Replacements at a nanobody interface with phosphoribosylanthranilate isomerase

The starting design is a 121-residue nanobody (VHH) that lays its CDRs and one framework face against a mostly helical surface of N-(5'-phosphoribosyl)anthranilate isomerase from Alphaproteobacteria.

The target sequence, possibly a single domain: MDMQHNFTRTSAHWLDRIFSAKAVAKGAIVRRSVGWVEKEIGRDRLIAEVKRRRFHMVESGGQFVIFCHRGLMRVVV

The starting nanobody: QVQLVESGGGLVQAGGSLRLSCAASGFTFSTYNAHWYRQAPGKEREWVAAIRSGGGSTHYADSVKGRFTISRDNAKNTVYLQMNSLKPEDTAVYYCNVIRAVGGTTVEEYWGQGTQVTVSS

The predicted pose of the binder on its target:
């Protein structure tokens, strides 16, 4: 079974959709449930891609929230 | 040498229970997130459950919530899947998977060989 090959292709598809050129250009905020991410991508692949892009991500209330910008982030509360 | 070895599969009647184990060796298991996946004949692989390296955060596919429990024992380098109230649609080869982000931009990932679970009606 080539589990790694099949999983990597599916993950790449969803990562391209999350980080579309339009979303990146406007500094979008993207929310996805943790369950959906684990099902379709895996948290570790998403974390690696967010780091590669120097974007930001938090996990809150059963969701990942991704900030598609490279500016500073500050937690106010 | 890196190994993940699943065990505990078998034939069980609907409504029954099985406990799968995945024993890890050859790497620092405690720093990896772990998952169970399954693949039924003629179907695509399906994610089943996830547990974070620290053991406190778990997530489940909707089809198994309330029936399956993922857990880990980092001292024994093992991840478990307790499967209760089994249904014929749970029949599949079950695979364990461990993964972590390394170097900030890549992942290190290992898969087991799988264990067959068959649920008869």
């Amino acid at each position: 079974m080539d589990m790694q090959h099949n999983f990597t292709r599916t993950s790449a598809h969803w990562l391209d959709r999350i980080f579309s050129a339009k979303a990146v250009a406007k500094g979008a905020i993207v929310r996805r449930s943790v369950g959906w991410v684990e099902k379709e991508i895996g948290r570790d692949r998403l974390i690696a891609e967010v780091k590669r892009r120097r974007f930001h991500m938090v996990e809150s209330g059963g969701q990942f929230v991704i900030f598609c910008h490279r500016g500073l982030m500050r937690v106010v509360v | 040498q890196v190994q993940l070895v699943e065990s505990g599969g078998g034939l069980v009647q609907a409504g029954g229970s099985l406990r799968l184990s995945c024993a890890a060796s050859g790497f620092t298991f405690s720093t990896y997130n772990a998952h169970w996946y399954r693949q039924a004949p003629g179907k695509e692989r399906e994610w089943v459950a996830a547990i974070r390296s620290g053991g406190g955060s778990t997530h489940y596919a909707d089809s198994v919530k309330g029936r399956f429990t993922i857990s880990r024992d980092n001292a024994k380098n093992t991840v478990y899947l307790q499967m209760n109230s089994l249904k014929p649609e749970d029949t599949a080869v079950y695979y364990c998977n461990v993964i972590r982000a390394v170097g900030g931009t890549t992942v290190e990932e290992y898969w087991g060989q799988g264990t067959q679970v068959t649920v008869s009606s």

The structures are computed, so every effect on binding is a prediction, not a measurement. Numbering is sequential along each chain, with no antibody scheme, and residues belong to the nanobody unless marked as the target's.

In CDR1, N33 hydrogen-bonds to target D44. In CDR2, A50 rests on target E38, while H59 touches target V34 and hydrogen-bonds to target R43. R52 lies against that same arginine, despite their like charges, and forms a salt bridge with target E59. CDR3 covers target D44 and R45 with I99 and V107, pairs E109 with target R45, and sets T105 against target R52. From the framework, W47 meets target E38 and K39, and Y37, R45, Y95 and W111 gather around the helix bearing target M3, Q4 and F7. This design is the initial reference, and each mutant is built on and compared with the reference of the moment.

Predicted binding after H35Y+T105G is far worse than that of the reference. H35 in CDR1 only grazes target E38 and D44, so tyrosine adds bulk beside them, while glycine removes the side chain resting on target R52. The mutant has no reliable pose to show which matters.

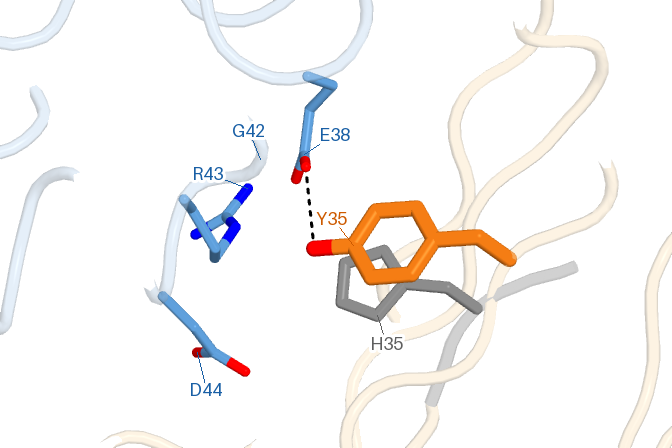
H35Y near target E38, G42, R43 and D44, with the old side chain gray, the new one orange and target residues blue. Only one of the repeated predictions is pictured each time, with dashes for its possible hydrogen bonds; the description keeps to bonds found in a majority of the models.

The next mutant is H59W+I99A, and the computed outcome is a steep decline. Tryptophan may not reproduce the histidine's hydrogen bond to target R43, and alanine offers little to cover target D44 and R45. Both are inferences, since the new arrangement is uncertain.

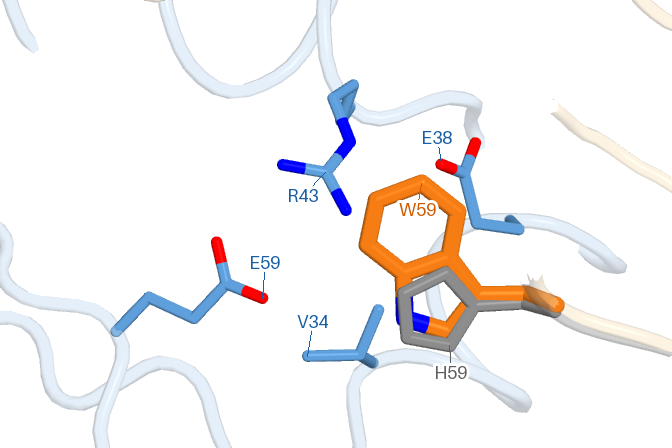
H59W laid onto the reference pose, with target V34, E38, R43 and E59.

Modeling suggests that with A50L+R52S the nanobody loses much of its affinity. Leucine may crowd target E38 where alanine fits, and serine cannot keep the salt bridge to target E59. No dependable pose emerges to separate these effects.

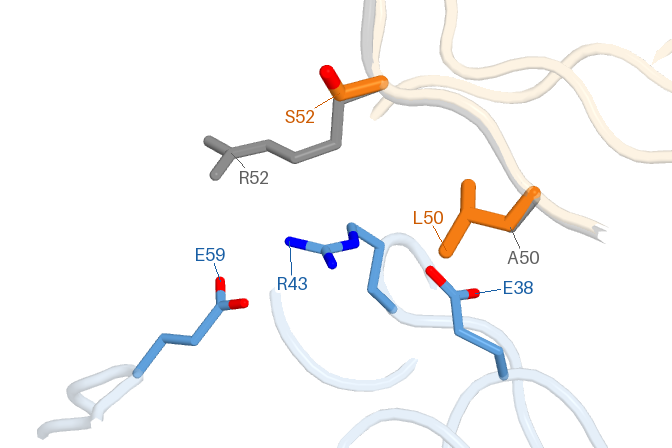
A50L and R52S overlaid on the reference pose, with target E38, R43 and E59.

With H59L+T105N, binding is expected to be far weaker than the reference's. Leucine has no polar group for target R43, and asparagine changes the shape presented to target R52, although where either ends up is unclear.

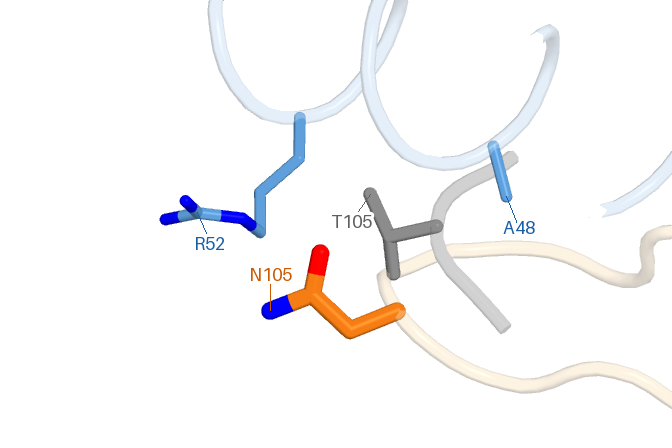
T105N laid onto the reference pose, beside target A48 and R52.

The replacements A50R+G104Y bring a large predicted decline. Arginine would complement target E38 in charge, but it may be too long for the space alanine occupies. G104 in CDR3 merely skims target A48, K51 and R52, and tyrosine there adds bulk and restricts the backbone. The mutant cannot be placed with confidence.

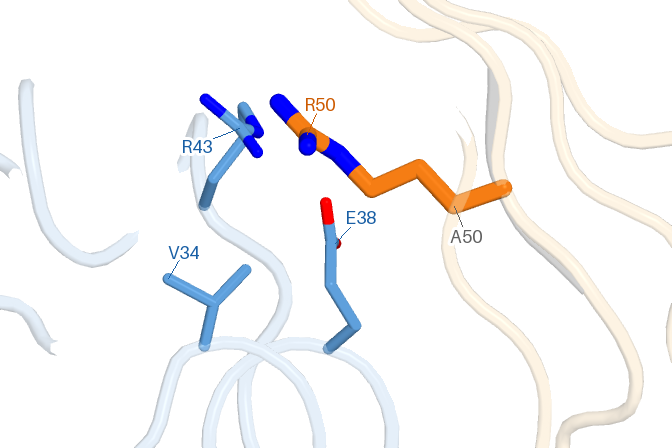
A50R overlaid on the reference pose, with target V34, E38 and R43.

On R52N+I99P, the modeled nanobody loses a great deal of affinity and has no settled pose. Asparagine lacks the charge to pair with target E59. Proline removes a backbone NH and could distort CDR3 where it crosses target D44 and R45.

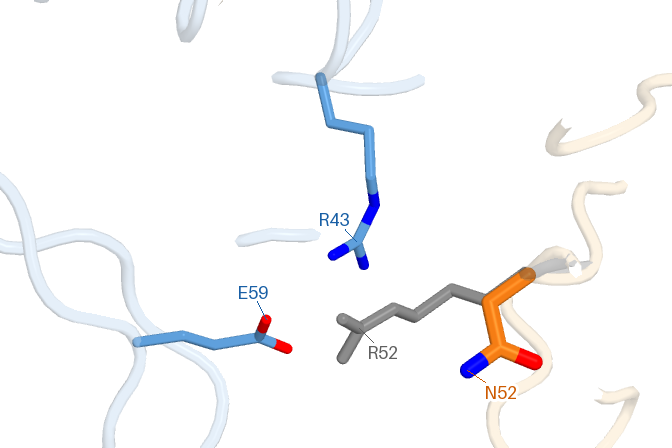
R52N laid onto the reference pose, with target R43 and E59.

Computed binding after I99K+G104R falls far below the reference. Both replacements add positive charge near basic side chains, lysine by target R45 and arginine by target K51 and R52. Repulsion is plausible, though there is no trustworthy pose to confirm it.

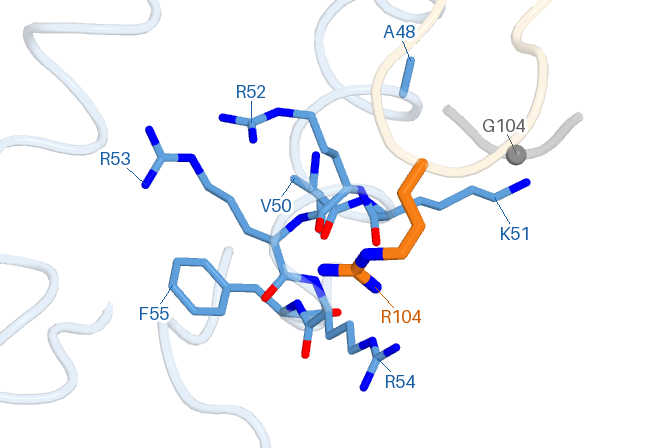
G104R overlaid on the reference pose, with target A48 and V50 through F55.

For R100Y+G104Y, the predicted result is a sharp decline. R100 only brushes target D44 and G104 is similarly peripheral, so the old contacts explain little, and the new ones are unresolved. Two added rings may alter the shape of CDR3.

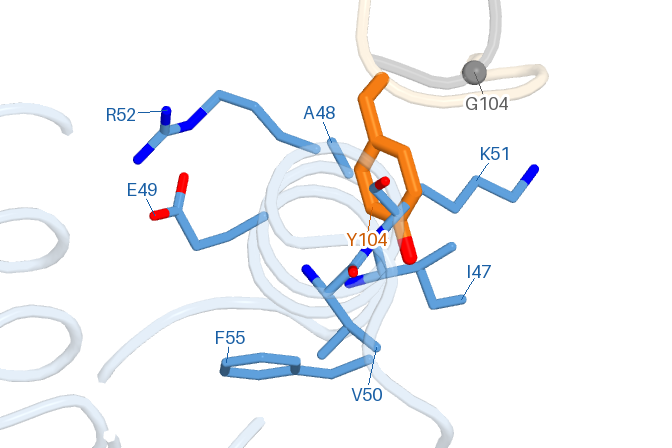
G104Y laid onto the reference pose, with target I47 through R52 and F55.

Modeling indicates that A50Y+G104E costs affinity, though less drastically than the preceding mutants. Glutamate could suit target K51 and R52, while tyrosine may be too large against target E38. With an uncertain pose and both changed together, neither can be judged alone.

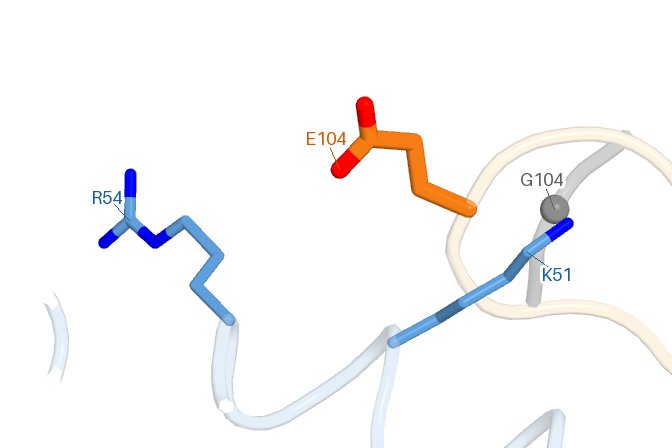
G104E with target K51 and R54.

Predicted binding after I99T+T106S is better than that of the reference. Isoleucine lies against target D44 and R45, whereas threonine gives up the arginine, stays against the aspartate and hydrogen-bonds to it. A branched side chain with a hydroxyl seems a better neighbor for that carboxylate than pure hydrocarbon. N33 also gains contact with target R43. Position 106 hardly reaches target A48 before or after, making T99 the likelier contributor, although it is not tested alone. Both replacements go into the new reference.

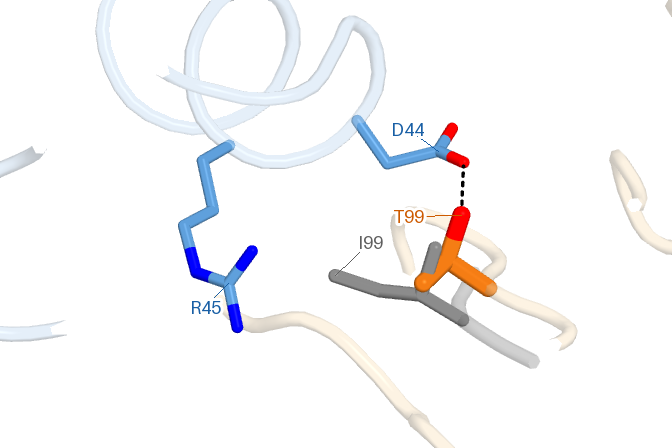
I99T with target D44 and R45.

Next comes S106T+E109S, and computed binding drops steeply, leaving no reliable pose. Position 106 simply reverts, but E109 has been providing a salt bridge to target R45 and a hydrogen bond to target Q4. A short, neutral serine would probably lose both.

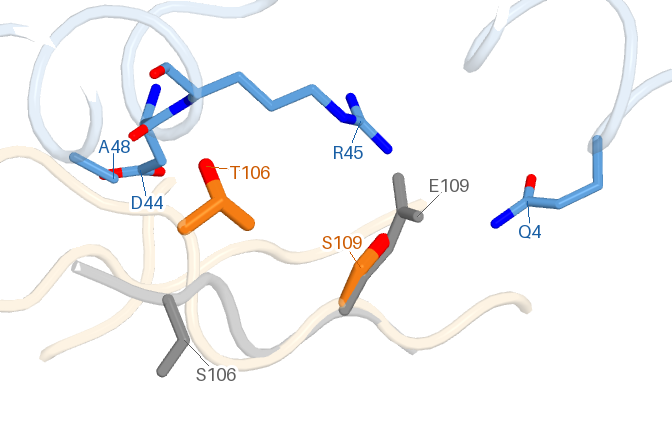
S106T and E109S overlaid on the reference pose, with target Q4, D44, R45 and A48.

With N33L+R52S, the nanobody is predicted to lose much of its affinity. Leucine cannot replace the asparagine's hydrogen bond to target D44, and serine again forfeits the pairing with target E59. The new contacts are uncertain, but any relief from moving positive charge away from target R43 appears insufficient.

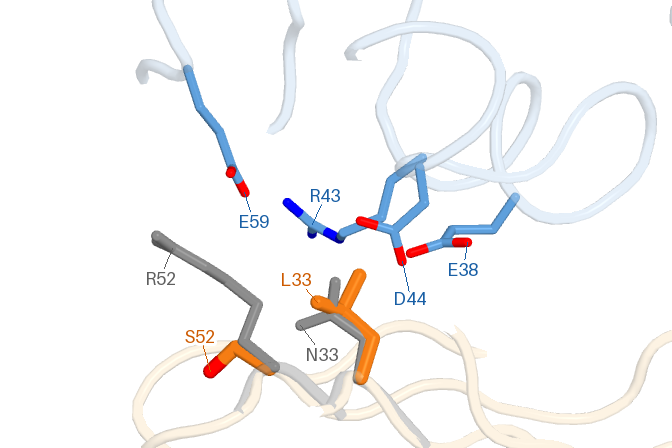
N33L and R52S laid onto the reference pose, with target E38, R43, D44 and E59.

Modeled binding after T99V+V107Y is far poorer than the reference's. Valine keeps the threonine's shape but lacks its hydroxyl for target D44, and tyrosine may overfill the space V107 occupies over target D44 and R45. The pose is too doubtful to apportion the loss.

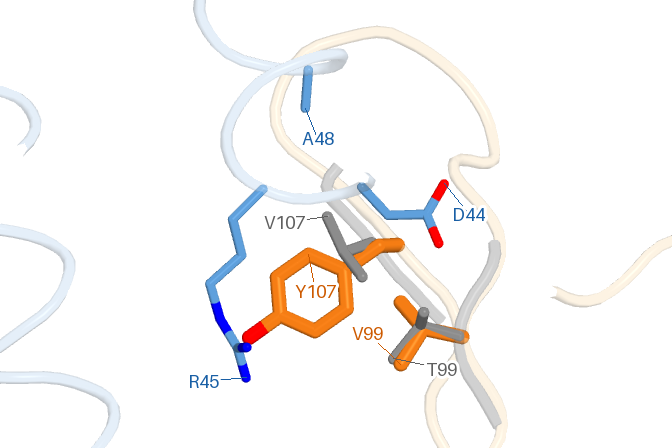
T99V and V107Y overlaid on the reference pose, with target D44, R45 and A48.

The pair H35Y+T105G is now made on the background carrying T99 and S106, and the predicted outcome is an improvement. Where histidine scarcely reaches target E38, the longer tyrosine lies against it and hydrogen-bonds both to it and to the backbone of target R43. H59 gains contact with target G35 and E38, while G105 only grazes target A48 and R52. The new contacts point toward the tyrosine, but a more flexible CDR3 may contribute too.

This same pair fares very badly on the starting design, so its effect depends on position 99, position 106 or both. Perhaps the smaller T99 lets tyrosine settle beside the same stretch of target. This mutant becomes the reference.

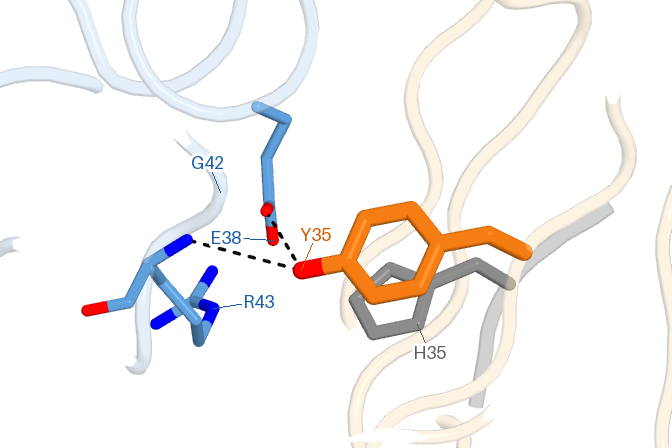
H35Y with target E38, G42 and R43.

Modeling suggests that H59K+T99I sharply reduces affinity, and the nanobody adopts a different pose. The histidine's contacts with target V34, G35 and E38 give way to a lysine salt bridge with target E40. Isoleucine again covers target D44 and R45, without the hydrogen bond. The new ion pair apparently does not repay what is lost.

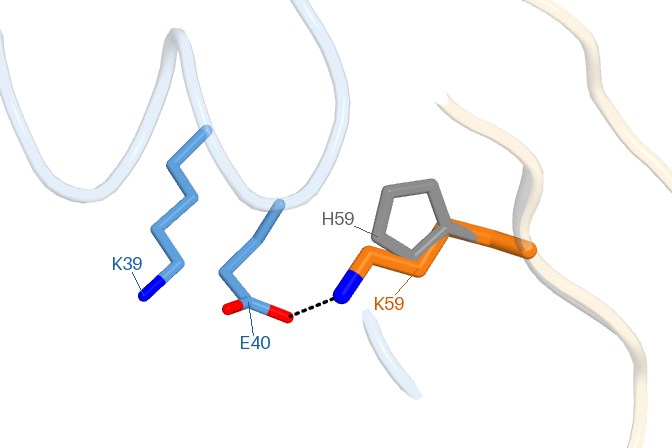
H59K with target K39 and E40, the old binder laid onto the new pose.

After N33D+R100N, expected binding is far worse than that of the reference. Aspartate turns a hydrogen-bonding partner of target D44 into a like charge, and losing R100 removes a positive charge nearby. Repulsion is a reasonable reading, though no convincing pose supports it.

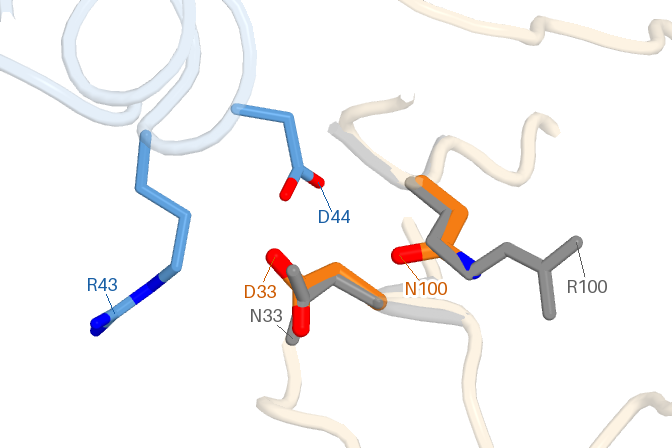
N33D and R100N overlaid on the reference pose, with target R43 and D44.

With Y35R+T99Q, the computed outcome is a decline. Arginine forms salt bridges with target E38 and D44, and glutamine still touches target D44 but hydrogen-bonds to target R45 instead. Elsewhere, N33 shifts its packing from target R43 to target D44, W47 gains target G35, and H59 loses target G35 and E38. The close fit of tyrosine and threonine seems worth more than the extra charge pairing.

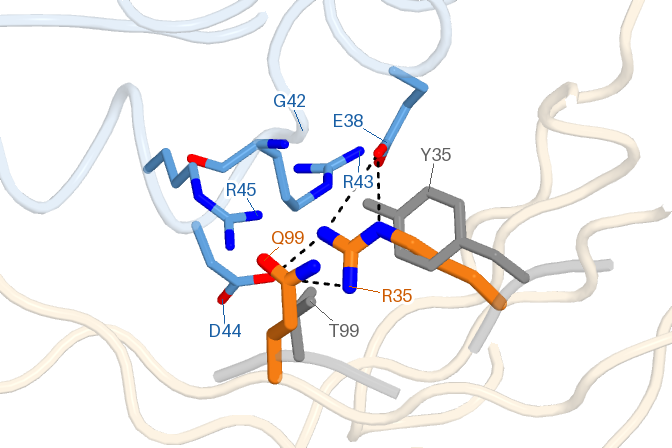
Y35R and T99Q with target E38, G42, R43, D44 and R45.

The best design overall carries H35Y+I99T+T105G+T106S. It is predicted to bind far better than the start, with moderate confidence in the modeled interface.

Its sequence: QVQLVESGGGLVQAGGSLRLSCAASGFTFSTYNAYWYRQAPGKEREWVAAIRSGGGSTHYADSVKGRFTISRDNAKNTVYLQMNSLKPEDTAVYYCNVTRAVGGGSVEEYWGQGTQVTVSS

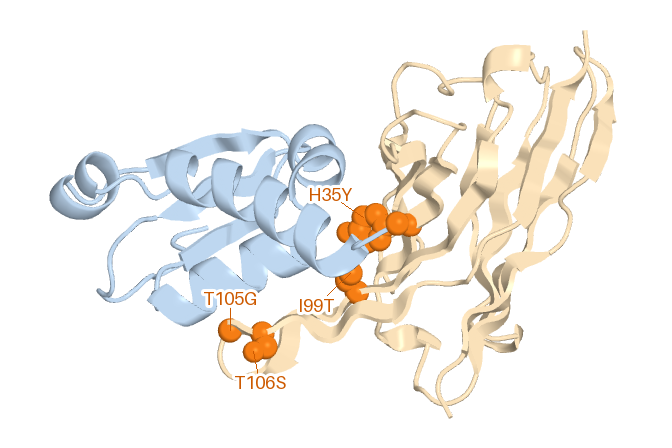
The whole final complex, with the target pale blue, the nanobody pale orange and side chains that differ from the start as orange spheres.

For this target, the predictions favor neutral hydrogen-bonding side chains around target E38 and D44: asparagine at 33, threonine at 99 and, on the T99 and S106 background, tyrosine at 35. The backbone of A101 adds another hydrogen bond to target D44. Around this center, they favor a small residue at 50, histidine at 59 against the helix, a compact valine at 107 and an acid at 109 for target R45. Framework Y37, R45 and W111 cover target M3 and F7, and W47 covers target E38 and K39, though none of these is varied. R52 seems worth keeping, even though its salt bridge is absent from the final model.

The predictions argue against bulk at 50, 104 or 107, positive charge near the target's basic helix, and an acid facing target D44. Because the replacements come in pairs, each preference is an inference, and a pair that fails on one background can succeed on another.